# An antibody Fv at the surface of FKBP4

The starting design is an antibody Fv modelled against the FKBP-type domain of human FKBP4, a peptidyl-prolyl cis-trans isomerase.

Target sequence: GDRVFVHYTGWLLDGTKFDSSLDRKDKFSFDLGKGEVIKAWDIAIATMKVGEVCHITCKPEYAYGSAGSPPKIPPNATLVFEVELFEFK

Starting design: VH: QVQLVQSGAEVKKPGASVKVSCKASGYNFTLYYIHWVRQAPGQGLEWMGYIDPFDGETSYHQNFKDRVTMTRDTSISTAYMELSRLRSDDTAVYYCARGPPDMKLNRKFGIWGQGTTVTVSS VL: DIVMSQSPSSLSASVGDRVTITCKSSQSLLNSNFNDNYLAWYQQKPGKSPKLLIYWASTRESGVPDRFSGSGSGTDFTLTISSLQPEDFATYYCQQSYNGYTFGQGTKLEIK

A model of the two together, with the target as the first chain:
Amino acid sequence: GDRVFVHYTGWLLDGTKFDSSLDRKDKFSFDLGKGEVIKAWDIAIATMKVGEVCHITCKPEYAYGSAGSPPKIPPNATLVFEVELFEFK
Amino acid sequence: QVQLVQSGAEVKKPGASVKVSCKASGYNFTLYYIHWVRQAPGQGLEWMGYIDPFDGETSYHQNFKDRVTMTRDTSISTAYMELSRLRSDDTAVYYCARGPPDMKLNRKFGIWGQGTTVTVSS
Amino acid sequence: DIVMSQSPSSLSASVGDRVTITCKSSQSLLNSNFNDNYLAWYQQKPGKSPKLLIYWASTRESGVPDRFSGSGSGTDFTLTISSLQPEDFATYYCQQSYNGYTFGQGTKLEIK
């Protein structure tokens, strides 16, 4: 339930970058474990320590599923993220 | 305070184009999508498409894809919607609305512009 | 497109009444990953922009009074106003965001 602050970069399996908080020059924040973000993130980030950088490979059922998030995230996409955890509040 | 402020009312003839602006303030313009929604007199809401202000990528509803162009100018935090080859049934109020980035799953339109009335008449 | 059908198209009610408005989608809006539904409700008064009331089918937006509640899952959704106030007479729209964005045709709530 804590508020977390991260930087992330996300790619499709083919290596195409679809988003990065670093490119936007603003940390991304959300309430952990509340379904605010994809399931893979709620699971993986809950295990991280402040200062840690993790690579997360997300099967579609833990990400955007058959719906995707067009145009950047196609249906049934496996995603790869690099996430750095800055803060729990 | 987070705001979307739209350009003023327009009167156009059939066959012309209209370009509506939507100026954002109070937040980082490139972090949220801008959606466009229109409402004909006495009718419901019709989603037209959106733009990611960060890179300019767009997604248009099929009914508009041949006539609509959505753009932005990040230096002035302003999004634009241009609709070409206007017809009388394009008479409507055009709204911009802020939507969340892909990483936020709520997909809600929490902030709306005040609307821009476009009248198309011969 | 996912078609959104609201019922009724209009209704008349008195201050203090309990009102329900239904919304049906042509396919499921359920995100099975978190059991959330990509369904929102908006209020619109004449000459004004829509105002968000409910998202994820049942989560109230900040600042929305407790008398507004949403329920349902999958294809069938309901907006309930538990005790109507004078300021609640408006048109209400449901909206899916599962694939693209589609609004229902609206429900006009008028004073009886």

All structures here are computed rather than measured, as is each verdict on whether a replacement helps, harms or maintains binding. Numbering runs sequentially along each chain shown. Binder residues carry the label VH or VL, and unlabelled residues belong to the target.

CDR-H3 occupies a hydrophobic pocket, with VH Met103 against Tyr8, Phe28, Trp41 and Phe81, and VH Leu105 against Val37, Ile38 and Tyr64. CDR-H1 lies along Arg24 and Asp26, while the acidic CDR-H2 faces Arg24 and Lys72. CDR-L1 reaches Lys39 and the loop around Glu61.

## The VH loops, from Arg24 to the pocket

The first variant takes VH Leu31 to Tyr and VH Phe54 to Leu, and it comes out ahead in the prediction. The tyrosine keeps the contacts with Arg24 and Asp26 and also reaches Phe28, while VH Leu54 covers Asp23 and Arg24 as its predecessor did. Nearby, VH Asn28 gains a hydrogen bond to the Arg24 backbone. Added aromatic packing is a plausible cause, although the two replacements are not separated. This variant becomes the current lead.

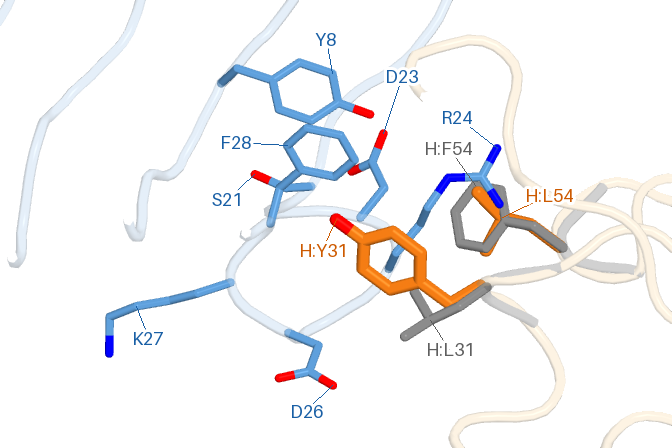
VH Leu31 to Tyr and VH Phe54 to Leu near Asp23, Arg24, Asp26 and Phe28, with old side chains gray, new ones orange and target residues blue. Only one of the repeated predictions is pictured each time, with dashes for its possible hydrogen bonds; the text counts only contacts that most of the models share.

With VH Asp52 to Tyr, VH Lys104 to His and VH Leu105 to Thr, the modelled interaction gets much weaker. The Fv cannot be placed reliably, so its new contacts are unknown. In the current lead, the aspartate forms salt bridges with Arg24 and Lys72, the lysine pairs with Glu36, and the leucine supplies hydrophobic packing. Removing both charges while shrinking the leucine probably costs too much at once.

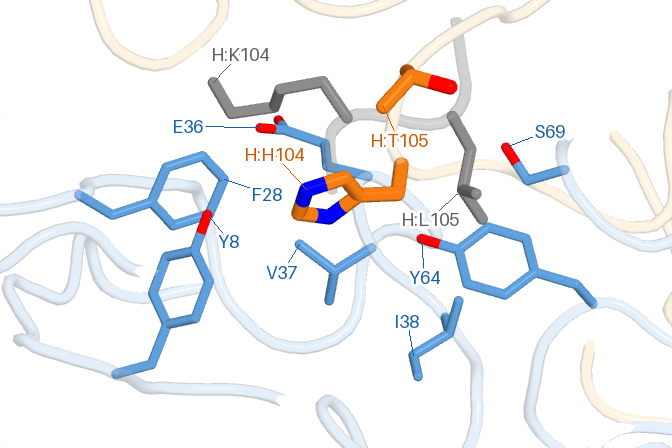
VH Lys104 to His and VH Leu105 to Thr, shown with Phe28, Glu36, Val37, Ile38 and Tyr64.

Changing VH Thr30 to Trp and VH Asp55 to Glu leaves predicted binding about the same. The tryptophan retains the main-chain hydrogen bond to Arg24 and adds packing against Arg24 and Lys25, but VH Glu55 and VH Glu57 both end up without a salt bridge to Lys72. Gains and losses may cancel, and neither replacement is kept.

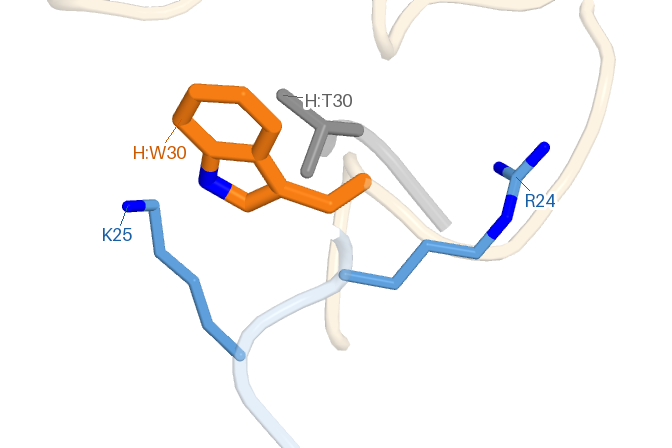
VH Thr30 to Trp beside Arg24 and Lys25.

## CDR-L1 and the tip of CDR-H3

VL Asn31 to Met is predicted to strengthen binding. The asparagine has no lasting contact with the target, whereas the longer, nonpolar methionine just grazes Tyr64 and Ala67. It may suit that surface better, though such light contact hardly explains the gain. The methionine joins the current lead.

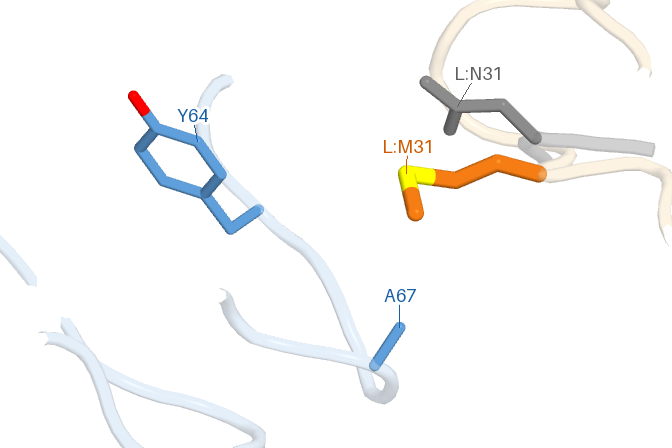
VL Asn31 to Met near Tyr64 and Ala67.

For VH Met103 to Tyr, VH Leu105 to Ile and VL Phe34 to Ala, the predicted effect is strongly negative. The whole Fv shifts. The tyrosine leaves the methionine's aromatic neighbours and lies against Phe18, Asp19, Tyr64 and Ile73. The isoleucine touches only Phe28, losing the backbone hydrogen bond with Glu36, and the alanine gives up packing on Ile38 and Ala63. New hydrogen bonds form but apparently do not compensate. The pocket may accommodate a flexible methionine more easily than a rigid ring, but no single replacement can be blamed, and all are dropped.

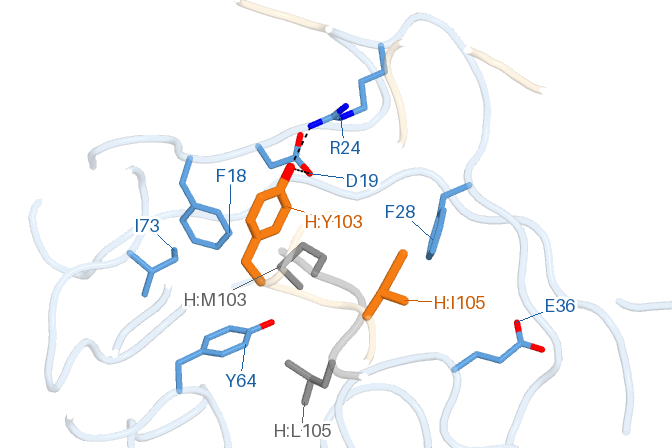
VH Met103 to Tyr and VH Leu105 to Ile among Phe18, Asp19, Phe28 and Tyr64, with the old binder laid onto the new pose.

## CDR-H1 beside Asp26

VH Asn28 to His comes out far behind in the prediction. The hydrogen bond to the Arg24 backbone survives, and the histidine now rests on Asp26, while VH Tyr31 loses its own packing there. The ring may displace its neighbour, although this modest rearrangement does not fully explain so large a loss. The asparagine stays.

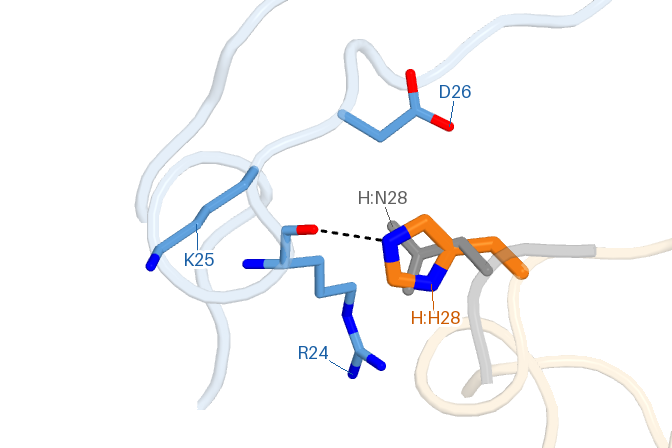
VH Asn28 to His alongside Arg24, Lys25 and Asp26.

Taking VH Tyr31 to Trp is roughly neutral in the prediction. Both rings cover Arg24, Asp26 and Phe28. Tryptophan also reaches Ser21 and hydrogen bonds to Asp26, where tyrosine bonds to the backbones of Asp26 and Phe28. Either aromatic seems to serve, and the current lead keeps tyrosine.

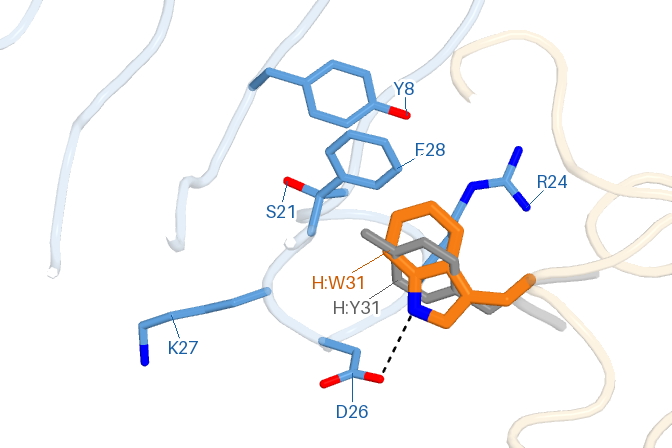
VH Tyr31 to Trp with Ser21, Arg24, Asp26 and Phe28.

## The pocket wall and its rim

When VH Asp102 to Leu is combined with VL Asn33 to Thr and VL Phe34 to Asn, the modelled interaction gets stronger. The leucine keeps the main-chain hydrogen bond to Tyr64 and trades a hydrogen bond with Ser69 for packing against Phe18, Asp19, Lys72 and Ile73. VH Met103 also gains Ile38. The light chain gives some ground: VL Thr33 retains only Glu61, and VL Asn34 makes no persistent contact. Burial of the leucine is the likeliest benefit, and all three replacements enter the current lead.

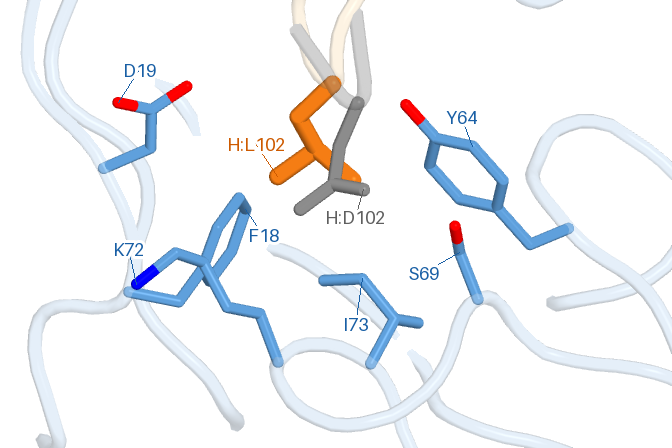
VH Asp102 to Leu among Phe18, Asp19, Tyr64, Ser69, Lys72 and Ile73.

Together, VH Tyr31 to Arg and VL Trp56 to Thr are predicted to weaken binding. Arginine forms a salt bridge with Asp26 but no longer covers Arg24 or Phe28, and threonine loses the tryptophan's faint contact with Gly35 and Glu36. A charge pair seems a poor exchange for aromatic packing here, though the VL change may contribute. Neither is adopted.

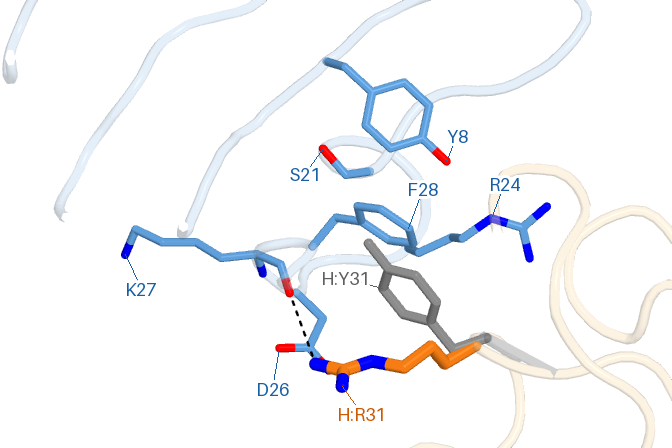
VH Tyr31 to Arg near Arg24, Asp26, Lys27 and Phe28.

The variant with VH Asp52 to Asn and VH Leu102 to Asp falls behind in the prediction. Neutral asparagine loses the salt bridges to Arg24 and Lys72. The restored VH Asp102 pairs with Arg24, but it sacrifices the leucine's packing and puts a negative charge close to Asp19. Either change could account for the loss, and the current lead stands.

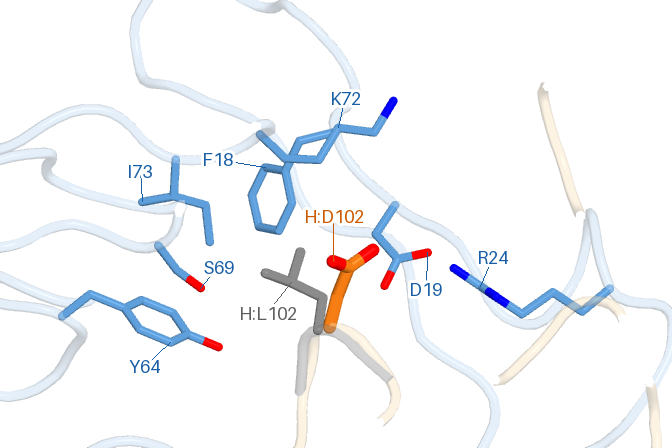
VH Leu102 to Asp with Phe18, Asp19, Arg24 and Ile73.

VH Glu57 to Ser, VH Lys104 to Tyr and VH Leu105 to Lys have a negative predicted effect as a group. Serine loses the salt bridge to Lys72, and tyrosine loses the one to Glu36 while still covering Phe28 and Phe30. The new lysine preserves much of the leucine's contact and adds Gly35, but misses Tyr64. The lost charge pairs may outweigh these additions, and the variant is set aside.

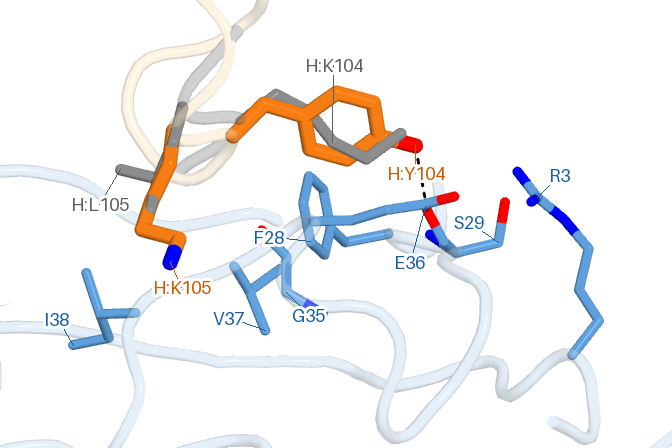
VH Leu105 to Lys and VH Lys104 to Tyr beside Phe28, Gly35, Glu36, Val37 and Ile38.

## The flanking loops at Lys25 and Glu61

On changing VH Asn28 to Glu, the modelled interaction gets weaker. Glutamate gains a salt bridge with Lys25 in place of the hydrogen bond to the Arg24 backbone. Meanwhile VH Tyr31 loses its hold on Asp26, and VH Asp52 its salt bridge with Arg24. As with histidine, the larger side chain appears to disturb its neighbours, so asparagine remains.

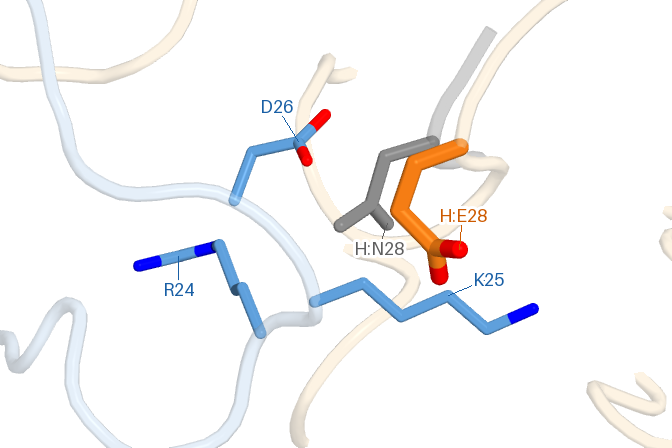
VH Asn28 to Glu next to Arg24, Lys25 and Asp26.

VL Thr33 to Pro finishes about level with the current lead in the prediction. Proline extends the contact from Glu61 to Tyr64 and Gly65, and its backbone hydrogen bonds to Lys39. Across the interface, however, VH Tyr50 lets go of Pro70 and Pro71, which may offset the gain. Threonine is retained.

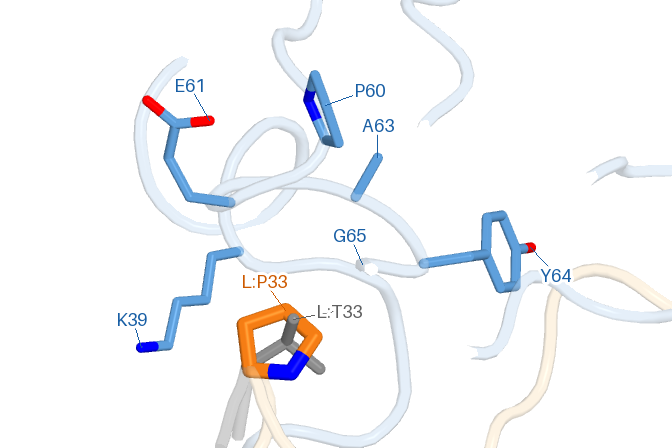
VL Thr33 to Pro with Lys39, Glu61, Tyr64 and Gly65.

## CDR-H3 and the loop leading to Lys72

Replacing VH Leu102 to Pro and VH Lys104 to Ala in one variant is predicted to weaken binding. Proline touches Asp19 and Arg24 but loses Phe18, Lys72, Ile73 and the hydrogen bond to Tyr64. Alanine keeps only Phe28, giving up Ser29, Phe30 and the Glu36 salt bridge. Both side chains probably lack the necessary reach, and neither is carried forward.

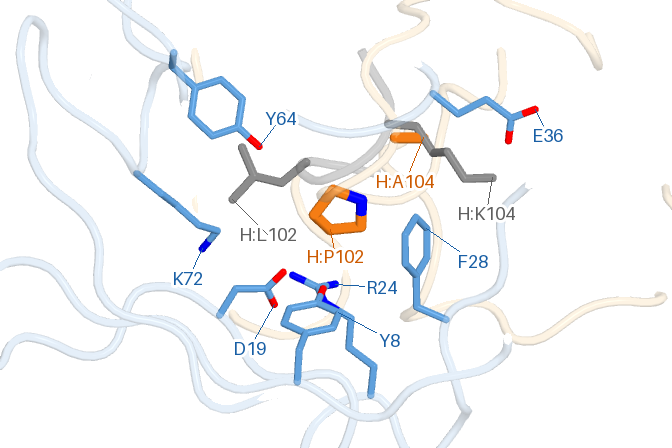
VH Leu102 to Pro and VH Lys104 to Ala among Asp19, Arg24, Phe28, Glu36 and Tyr64.

Pairing VH Asp55 to Glu with VH Arg107 to Asn puts the variant behind in the prediction. Glutamate again fails to pair with Lys72, and asparagine loses the arginine's light contact with Gly68 and Ser69. VH Tyr50 and VH Glu57 also come off Pro71. The same glutamate is tolerated alongside VH Trp30, so either the arginine matters or the tryptophan masks a cost. The current lead is unchanged.

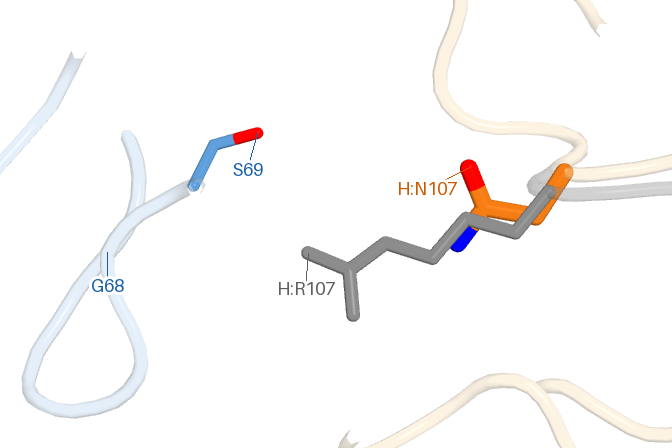
VH Arg107 to Asn near Gly68 and Ser69.

## The interface as a whole

The best design carries VH Tyr31, VH Leu54 and VH Leu102, with VL Met31, VL Thr33 and VL Asn34. It comes out far ahead of the start in the prediction, and its interface is modelled with confidence.

Final design: VH: QVQLVQSGAEVKKPGASVKVSCKASGYNFTYYYIHWVRQAPGQGLEWMGYIDPLDGETSYHQNFKDRVTMTRDTSISTAYMELSRLRSDDTAVYYCARGPPLMKLNRKFGIWGQGTTVTVSS VL: DIVMSQSPSSLSASVGDRVTITCKSSQSLLMSTNNDNYLAWYQQKPGKSPKLLIYWASTRESGVPDRFSGSGSGTDFTLTISSLQPEDFATYYCQQSYNGYTFGQGTKLEIK

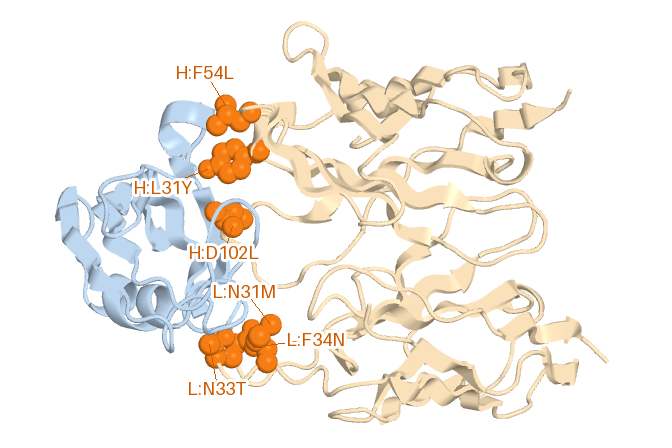
The final complex, with the target pale blue, the binder pale orange and side chains that differ from the start as orange spheres.

The predictions favor a hydrophobic CDR-H3 in the pocket: VH Leu102 against Phe18 and Ile73, flexible VH Met103 among the aromatics, and VH Leu105 against Val37, Ile38 and Tyr64. Around this core they favor complementary charges, with VH Lys104 facing Glu36, VH Asp52 bridging Arg24 and Lys72, and VH Asp55 and VH Glu57 also meeting Lys72. These preferences are inferred from grouped replacements.

Single replacements support a small amide at VH 28, either tyrosine or tryptophan at VH 31, and methionine over asparagine at VL 31, while VL 33 accepts threonine or proline. The predictions argue against enlarging VH Asn28, placing an acid beside Asp19, stripping the salt bridges or reshaping several pocket residues together. A new contact is expected to help little if it costs the binder those it already has.